# Fitting a helical minibinder to an acetyltransferase

The starting design was an 83-residue minibinder that laid its second helix across an acetyltransferase from Actinomycetota, with its first and third helices touching at the edges. Every structure and binding effect described here was computed, and none was measured.

Target: MDYQQVALTAPEVEPLLTGLRQEYETRYGAGAGDSVLDVEPQEFEAPTGAFVVLMDGDRTVAGGGLRRIDDETVEIKRMWTNPDYRRQGHALRLLRELAGLAEQLGYATVRLETGHAQPEALALYRGLGFTEIDSYGPYEHAAAFEFGVDAVTTTPRHSRH

Starting binder: MTQNEELRETLDEFIARISGELEELEKDPKALGLVLYHMQQFDMYVDYLKEVPGIDQEIVKDAEAFREYVYKSLKEWEARQAQ

Structure prediction before any mutation:
């Protein structure tokens, strides 16, 4: 199954938004889930952004979006994997799908921010080729990362087939 | 410190964090979101480990075992909530 681009308002996205709202409220307290919905849907549409989902029939398996920061830089937002489909490699595939799509949209750099920045999360993203940068979002103790989408440095898939 | 020693240390940090959050989940259902959030990172870490050239396979085995343990624990916890 391949990721498909959808509008942020598409019905296929609703399970992702519901799941993320629950996670945000658990992490940051009541009302924090409102920030999941506090975005302009057009930020996640061509030509500057995108939103993708992976479907299994009518079930949303995983998804996430790209939102422009500037002409060279896009950020990953709203990454989510359905708990019923975890342990199947969807989280890493989603990250790589979004990075590839960022390159297709013409961006040189992909950023992401993770809350509760902890040594193991830093080590994970460093291992995936990201470089830590100063955080740029609203969440205390967030860590931010960026990585170049240059095909030479970001394409370890020469022998995948 | 060797790459394998660093990868083992990172695995141990994931285990400690998620195990602590599972304990908190037994006291407070609101902890579920945090467990799921860190499990998303850990799922990604397990898959990353499988791609590391020269990785000590015991690290991968232990990581996969802990992933299975957490999802089993979550399934059992969910069953208790349905009572």
């Amino acid at each position: 199954m391949d990721y498909q681009q959808v509008a942020l308002t598409a019905p296929e996205v609703e399970p992702l938004l519901t799941g993320l709202r629950q996670e945000y409220e658990t992490r940051y307290g009541a009302g924090a889930g409102d920030s999941v919905l506090d975005v302009e849907p057009q930020e996640f549409e061509a030509p500057t952004g995108a939103f993708v989902v992976l479907m299994d029939g009518d079930r949303t398996v995983a998804g996430g979006g790209l939102r422009r920061i500037d002409d060279e830089t896009v950020e990953i937002k709203r990454m989510w994997t359905n708990p019923d489909y975890r342990r199947q490699g969807h989280a890493l595939r989603l990250l790589r799908e979004l990075a590839g799509l960022a390159e297709q949209l013409g961006y040189a750099t992909v950023r992401l921010e993770t809350g509760h920045a902890q040594p193991e999360a830093l080590a994970l993203y460093r291992g995936l080729g990201f470089t830590e940068i100063d955080s740029y979002g609203p969440y205390e103790h967030a860590a931010a990362f960026e990585f170049g989408v240059d095909a030479v440095t970001t394409t370890p898939r020469h022998s995948r087939h | 410190m060797t790459q394998n020693e660093e990868l083992r240390e990172t695995l141990d940090e994931f285990i400690a964090r998620i195990s602590g959050e599972l304990e908190e989940l037994e006291k407070d259902p609101k902890a579920l979101g945090l467990v799921l959030y860190h499990m998303q990172q850990f799922d990604m870490y397990v898959d990353y480990l499988k791609e590391v050239p020269g990785i000590d396979q015991e690290i991968v085995k232990d990581a996969e075992a802990f992933r299975e343990y957490v999802y089993k624990s979550l399934k059992e916890w969910e069953a208790r909530q349905a009572q």

On the binder's second helix, Met44 sat among the target's Ala91, Leu92, Leu124 and Leu128, while Glu51 paired with target Arg96. The first helix gathered around the target's Glu120, and the third faced its Arg86 and Arg87.

## 1. Position 40

Leucine in place of the binder's Gln40 was predicted to be harmless, scoring level with the starting design. Glutamine had only grazed the target, whereas leucine rested against its Thr81 and Ala91. The closer fit brought no evident benefit, so glutamine stayed.

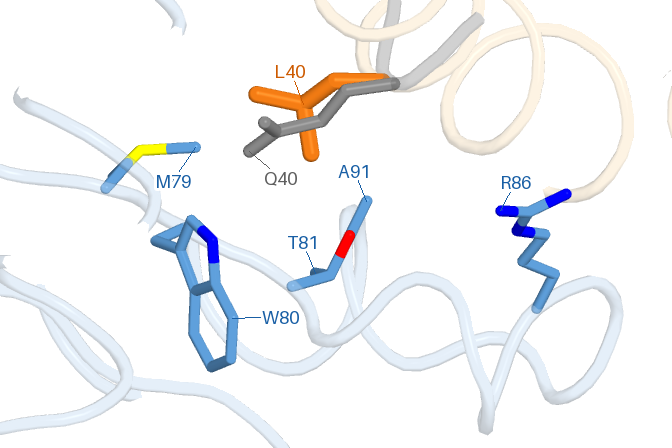
Leucine (orange) in place of Gln40 (gray), with target Met79, Trp80, Thr81, Arg86 and Ala91 in blue. Dashes in these pictures mark polar contacts in a single prediction; only those that persist from model to model count as bonds in the text.

## 2. Positions 14 and 17

With leucine in place of Phe14 and lysine in place of Arg17, the variant scored far below the start. Both original residues had touched the target's Glu120, the arginine forming a salt bridge there and a hydrogen bond to target Gln118. The variant could not be placed reliably, and neither substitution could be blamed individually from this result.

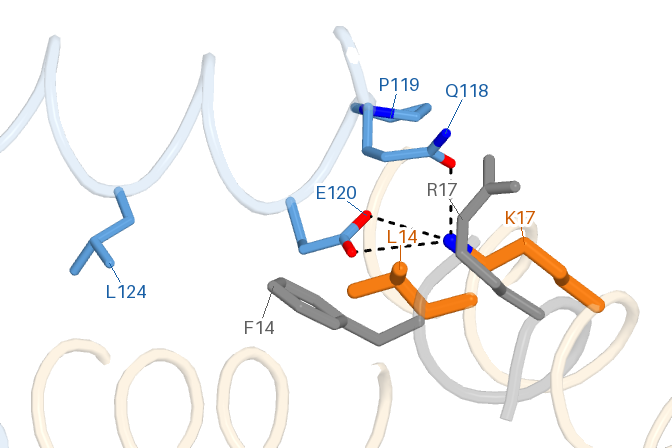
Leucine and lysine in place of Phe14 and Arg17, near target Gln118 and Glu120.

## 3. Position 17

Leucine in place of Arg17 was predicted to be harmful. It still touched the target's Gln118 and Glu120, but a hydrocarbon side chain could supply neither the hydrogen bond nor the salt bridge. Those losses probably outweighed a new hydrogen bond from binder Asp43 to the backbone of target Arg87.

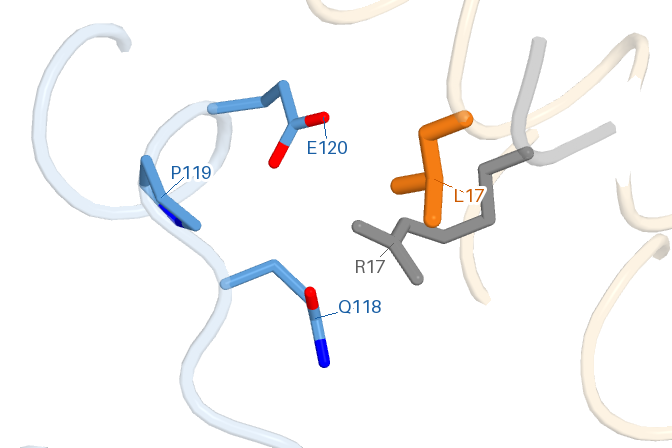
Leucine in place of Arg17, beside target Gln118, Pro119 and Glu120.

## 4. Positions 10 and 33

Tyrosine in place of Thr10, together with glutamine in place of Gly33, scored far below the start. Threonine had leaned on the target's Glu120 and Ala123, and glycine had skimmed its Glu23 and Thr26. Both replacements were larger, so crowding was plausible, but there was no dependable model of the complex to confirm it.

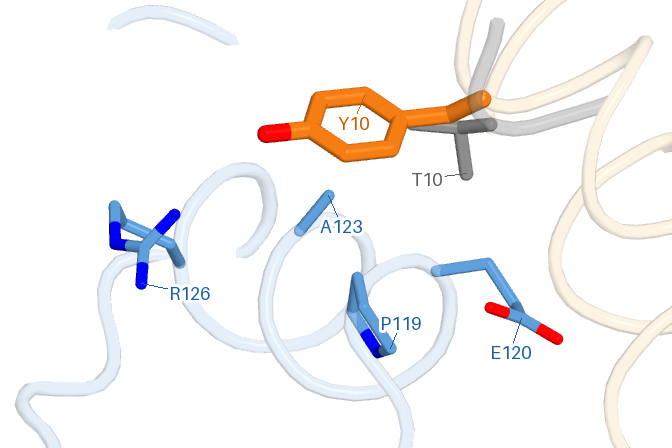
Tyrosine in place of Thr10, near target Glu120, Ala123 and Arg126.

## 5. Position 51

Lysine in place of Glu51 was predicted to be very harmful. The glutamate had formed a salt bridge with the target's Arg96. The variant's placement was uncertain, but reversing the charge likely turned that attraction into repulsion.

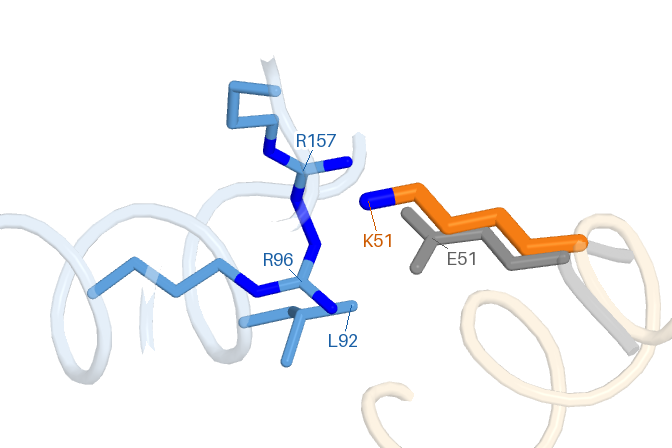
Lysine in place of Glu51, overlaid on the earlier design's pose, with target Leu92, Arg96 and Arg157.

## 6. Positions 33 and 44

A variant with histidine in place of Gly33 and tyrosine in place of Met44 scored far below the start. Flexible methionine had nestled among the target's leucines, where a rigid ring with a hydroxyl might fit poorly. Histidine might equally have crowded target Glu23 and Thr26. No trustworthy arrangement emerged to separate these possibilities.

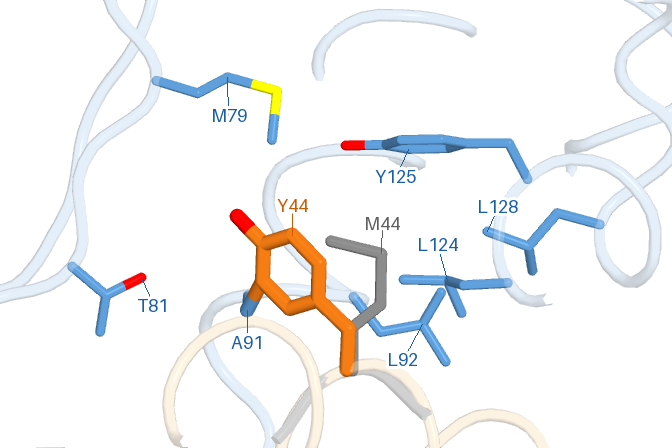
Tyrosine in place of Met44, among target Ala91, Leu92, Leu124, Tyr125 and Leu128.

## 7. Position 67

Aspartate in place of Arg67 scored above the start, and this variant became the best design so far. The binder's arginine had lain against the target's Arg87, positive beside positive. Aspartate kept that contact and added a salt bridge to target Arg86. Relief of repulsion, the new attraction, or both could explain the gain.

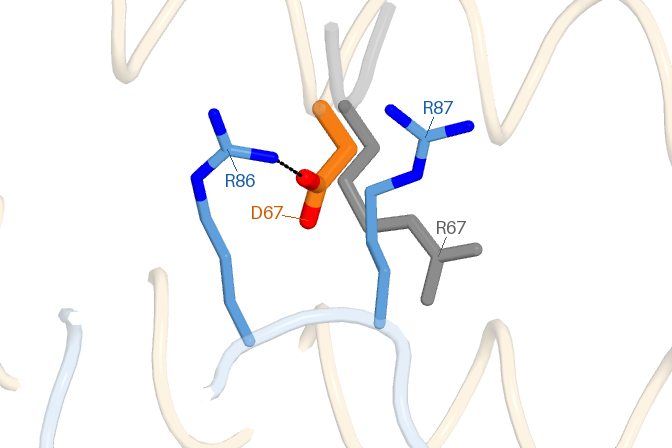
Aspartate in place of Arg67, beside target Arg86 and Arg87.

## 8. Position 47

On that new background, arginine in place of Asp47 was predicted to be very harmful. Aspartate had touched the target's Gly89 and Leu92 and accepted a hydrogen bond from the latter's backbone. Arginine still touched that leucine but lost the bond. The binder shifted, pulling Met44 away from target Leu95 and Leu128 and breaking Asp67's salt bridge, which suggested that a long, positive side chain fitted badly here.

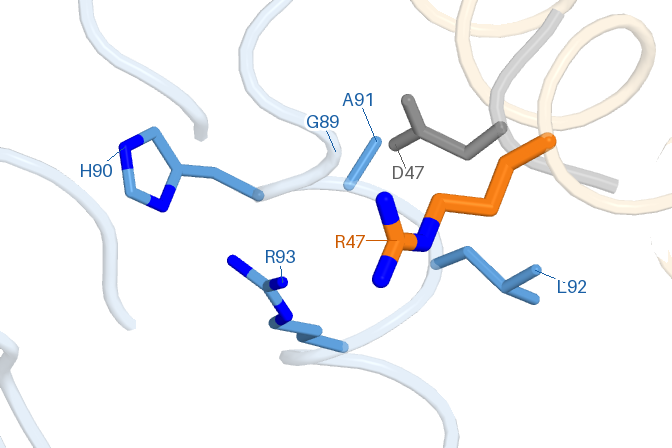
Arginine in place of Asp47, along target Gly89 through Arg93.

## 9. Positions 14 and 47

Combining leucine in place of Phe14 with threonine in place of Asp47 gave a variant that scored far below the best design so far. It gave up the ring beside target Glu120 and the carboxylate at the backbone of target Leu92. Either loss could have mattered, and the modelled complex was too uncertain to read.

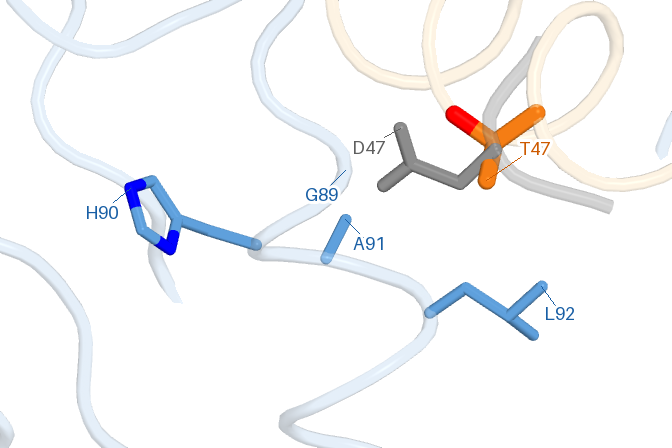
Threonine in place of Asp47, along target Gly89 through Leu92.

## 10. Position 13

Leucine in place of Glu13 was predicted to be helpful and was carried forward with Asp67. Glutamate had held a negative charge close to the target's Glu120, and leucine preserved the contact without that charge, the likely source of the gain. Elsewhere, binder Leu34 and Leu36 picked up contacts, although Arg17 and Asp47 lost hydrogen bonds and Asp67 lost its bridge to target Arg86.

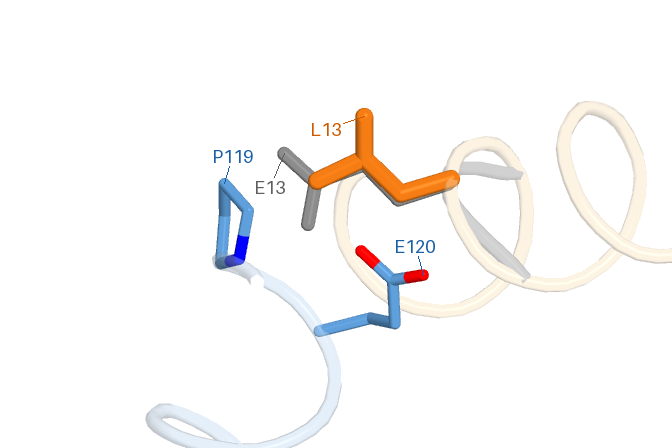
Leucine in place of Glu13, beside target Pro119 and Glu120.

## 11. Position 14

On its own, leucine in place of Phe14 scored far below the best design so far. Leucine still reached the target's Glu120, but binder Leu13 and Arg17 no longer rested against it, and Thr10 parted from target Ala123. The aromatic ring apparently helped seat the first helix. Its loss may also have contributed to both earlier paired results involving this substitution.

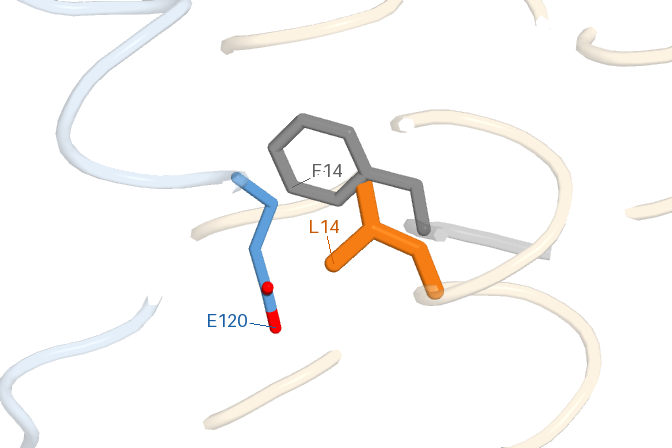
Leucine in place of Phe14, beside target Glu120.

## 12. Positions 41 and 44

Phenylalanine in place of Gln41 and glutamine in place of Met44 were together predicted to be very harmful. Phenylalanine traded a hydrogen bond to target Thr114 for contact with that residue and target Tyr125. The new glutamine hydrogen-bonded to the same tyrosine but abandoned the target's Leu92, Leu95, Leu124 and Leu128. Leaving that hydrophobic patch was a likely cost, though neither substitution was tested alone.

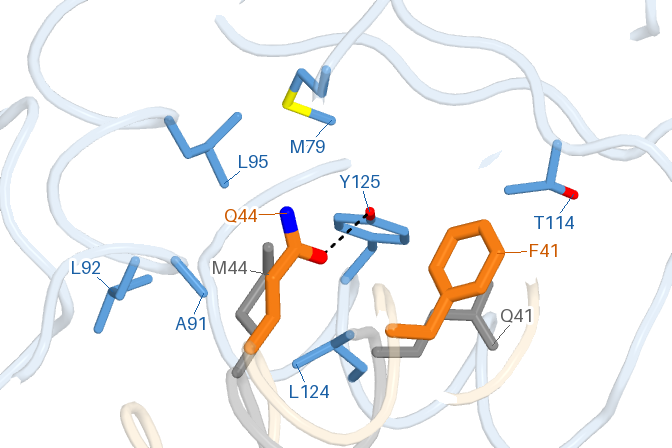
Phenylalanine and glutamine in place of Gln41 and Met44, near target Leu92, Thr114, Leu124 and Tyr125.

## 13. Position 68

Asparagine in place of Glu68 scored about level with the best design so far and was not kept. Glutamate had rested against the target's Arg87, and asparagine hydrogen-bonded to it. Other gains and losses may have cancelled: binder Asp67 regained its bridge to target Arg86, for instance, while Met44 lost touch with target Leu95.

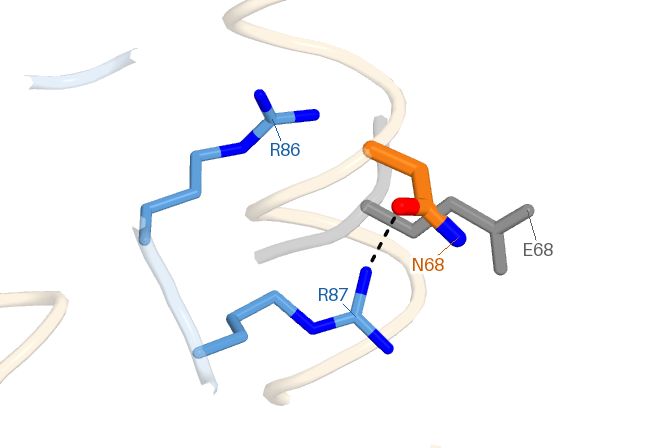
Asparagine in place of Glu68, beside target Arg86 and Arg87.

## 14. Positions 39 and 67

Tryptophan in place of Met39, with serine in place of Asp67, scored above the best design so far, and both were kept. Methionine had scarcely reached the target's Arg86, whereas tryptophan spread across its Pro83, Arg86 and Arg87. Serine still touched target Arg87, without the salt bridge that aspartate had by then formed there. A broad aromatic ring suits proline and arginine surfaces and may have supplied the gain, but its contribution was not isolated.

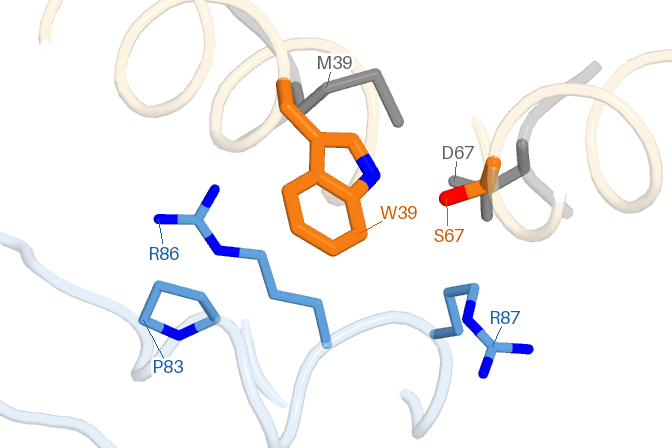
Tryptophan and serine in place of Met39 and Asp67, with target Pro83, Arg86 and Arg87.

## 15. Position 30

Serine in place of Lys30 was predicted to be harmless but no improvement, so lysine stayed. Both residues hydrogen-bonded to the target's Thr26 through the binder's backbone, which probably explained why the side chain mattered little.

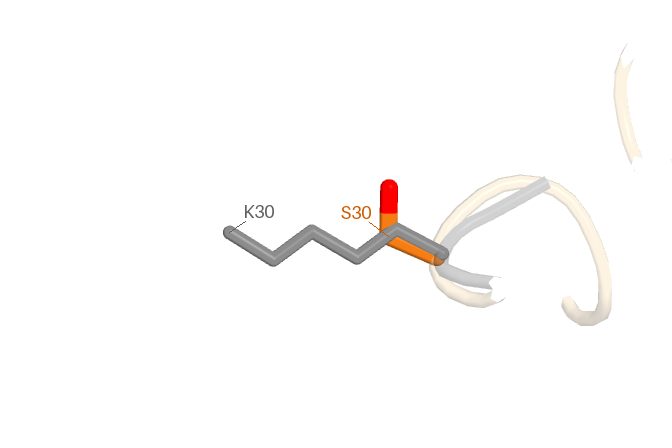
Serine in place of Lys30, with no target residue near enough to be drawn.

## The resulting design and the target's preferences

The best design overall was variant 14, which scored far above the start. It carried leucine in place of Glu13, tryptophan in place of Met39 and serine in place of the original Arg67, and its interface was modelled with confidence.

Final binder: MTQNEELRETLDLFIARISGELEELEKDPKALGLVLYHWQQFDMYVDYLKEVPGIDQEIVKDAEAFSEYVYKSLKEWEARQAQ

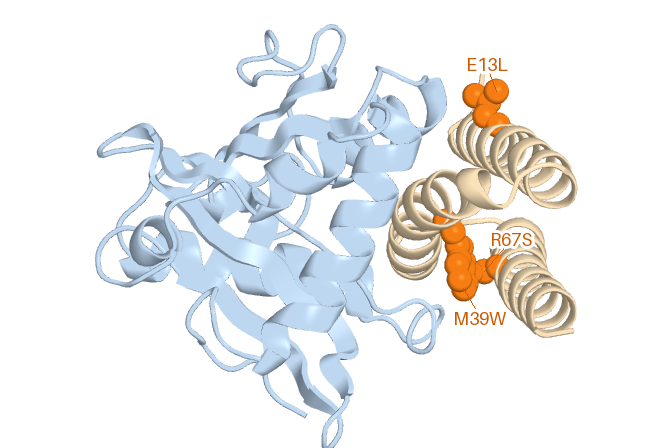
The whole final complex, with the target pale blue, the binder pale orange and the side chains that differ from the start as orange spheres.

Along the binder's second helix, the predictions favored a flexible hydrophobic residue at 44 among the target's leucines, a short acidic one at 47 against its backbone, and a negative charge at 51 facing its Arg96. On the first helix, they favored an uncharged residue at 13, an aromatic ring at 14 and arginine at 17, all around target Glu120. Opposite the target's Arg86 and Arg87, they favored tryptophan at 39 together with a small residue free of positive charge at 67.

The choices to avoid, by these predictions, were positive charge at binder positions 47, 51 or 67, negative charge at 13, and leucine at 14 or 17. Extra bulk at 10 and 33 and polar groups at 44 also looked unfavorable, though that evidence came only from paired substitutions.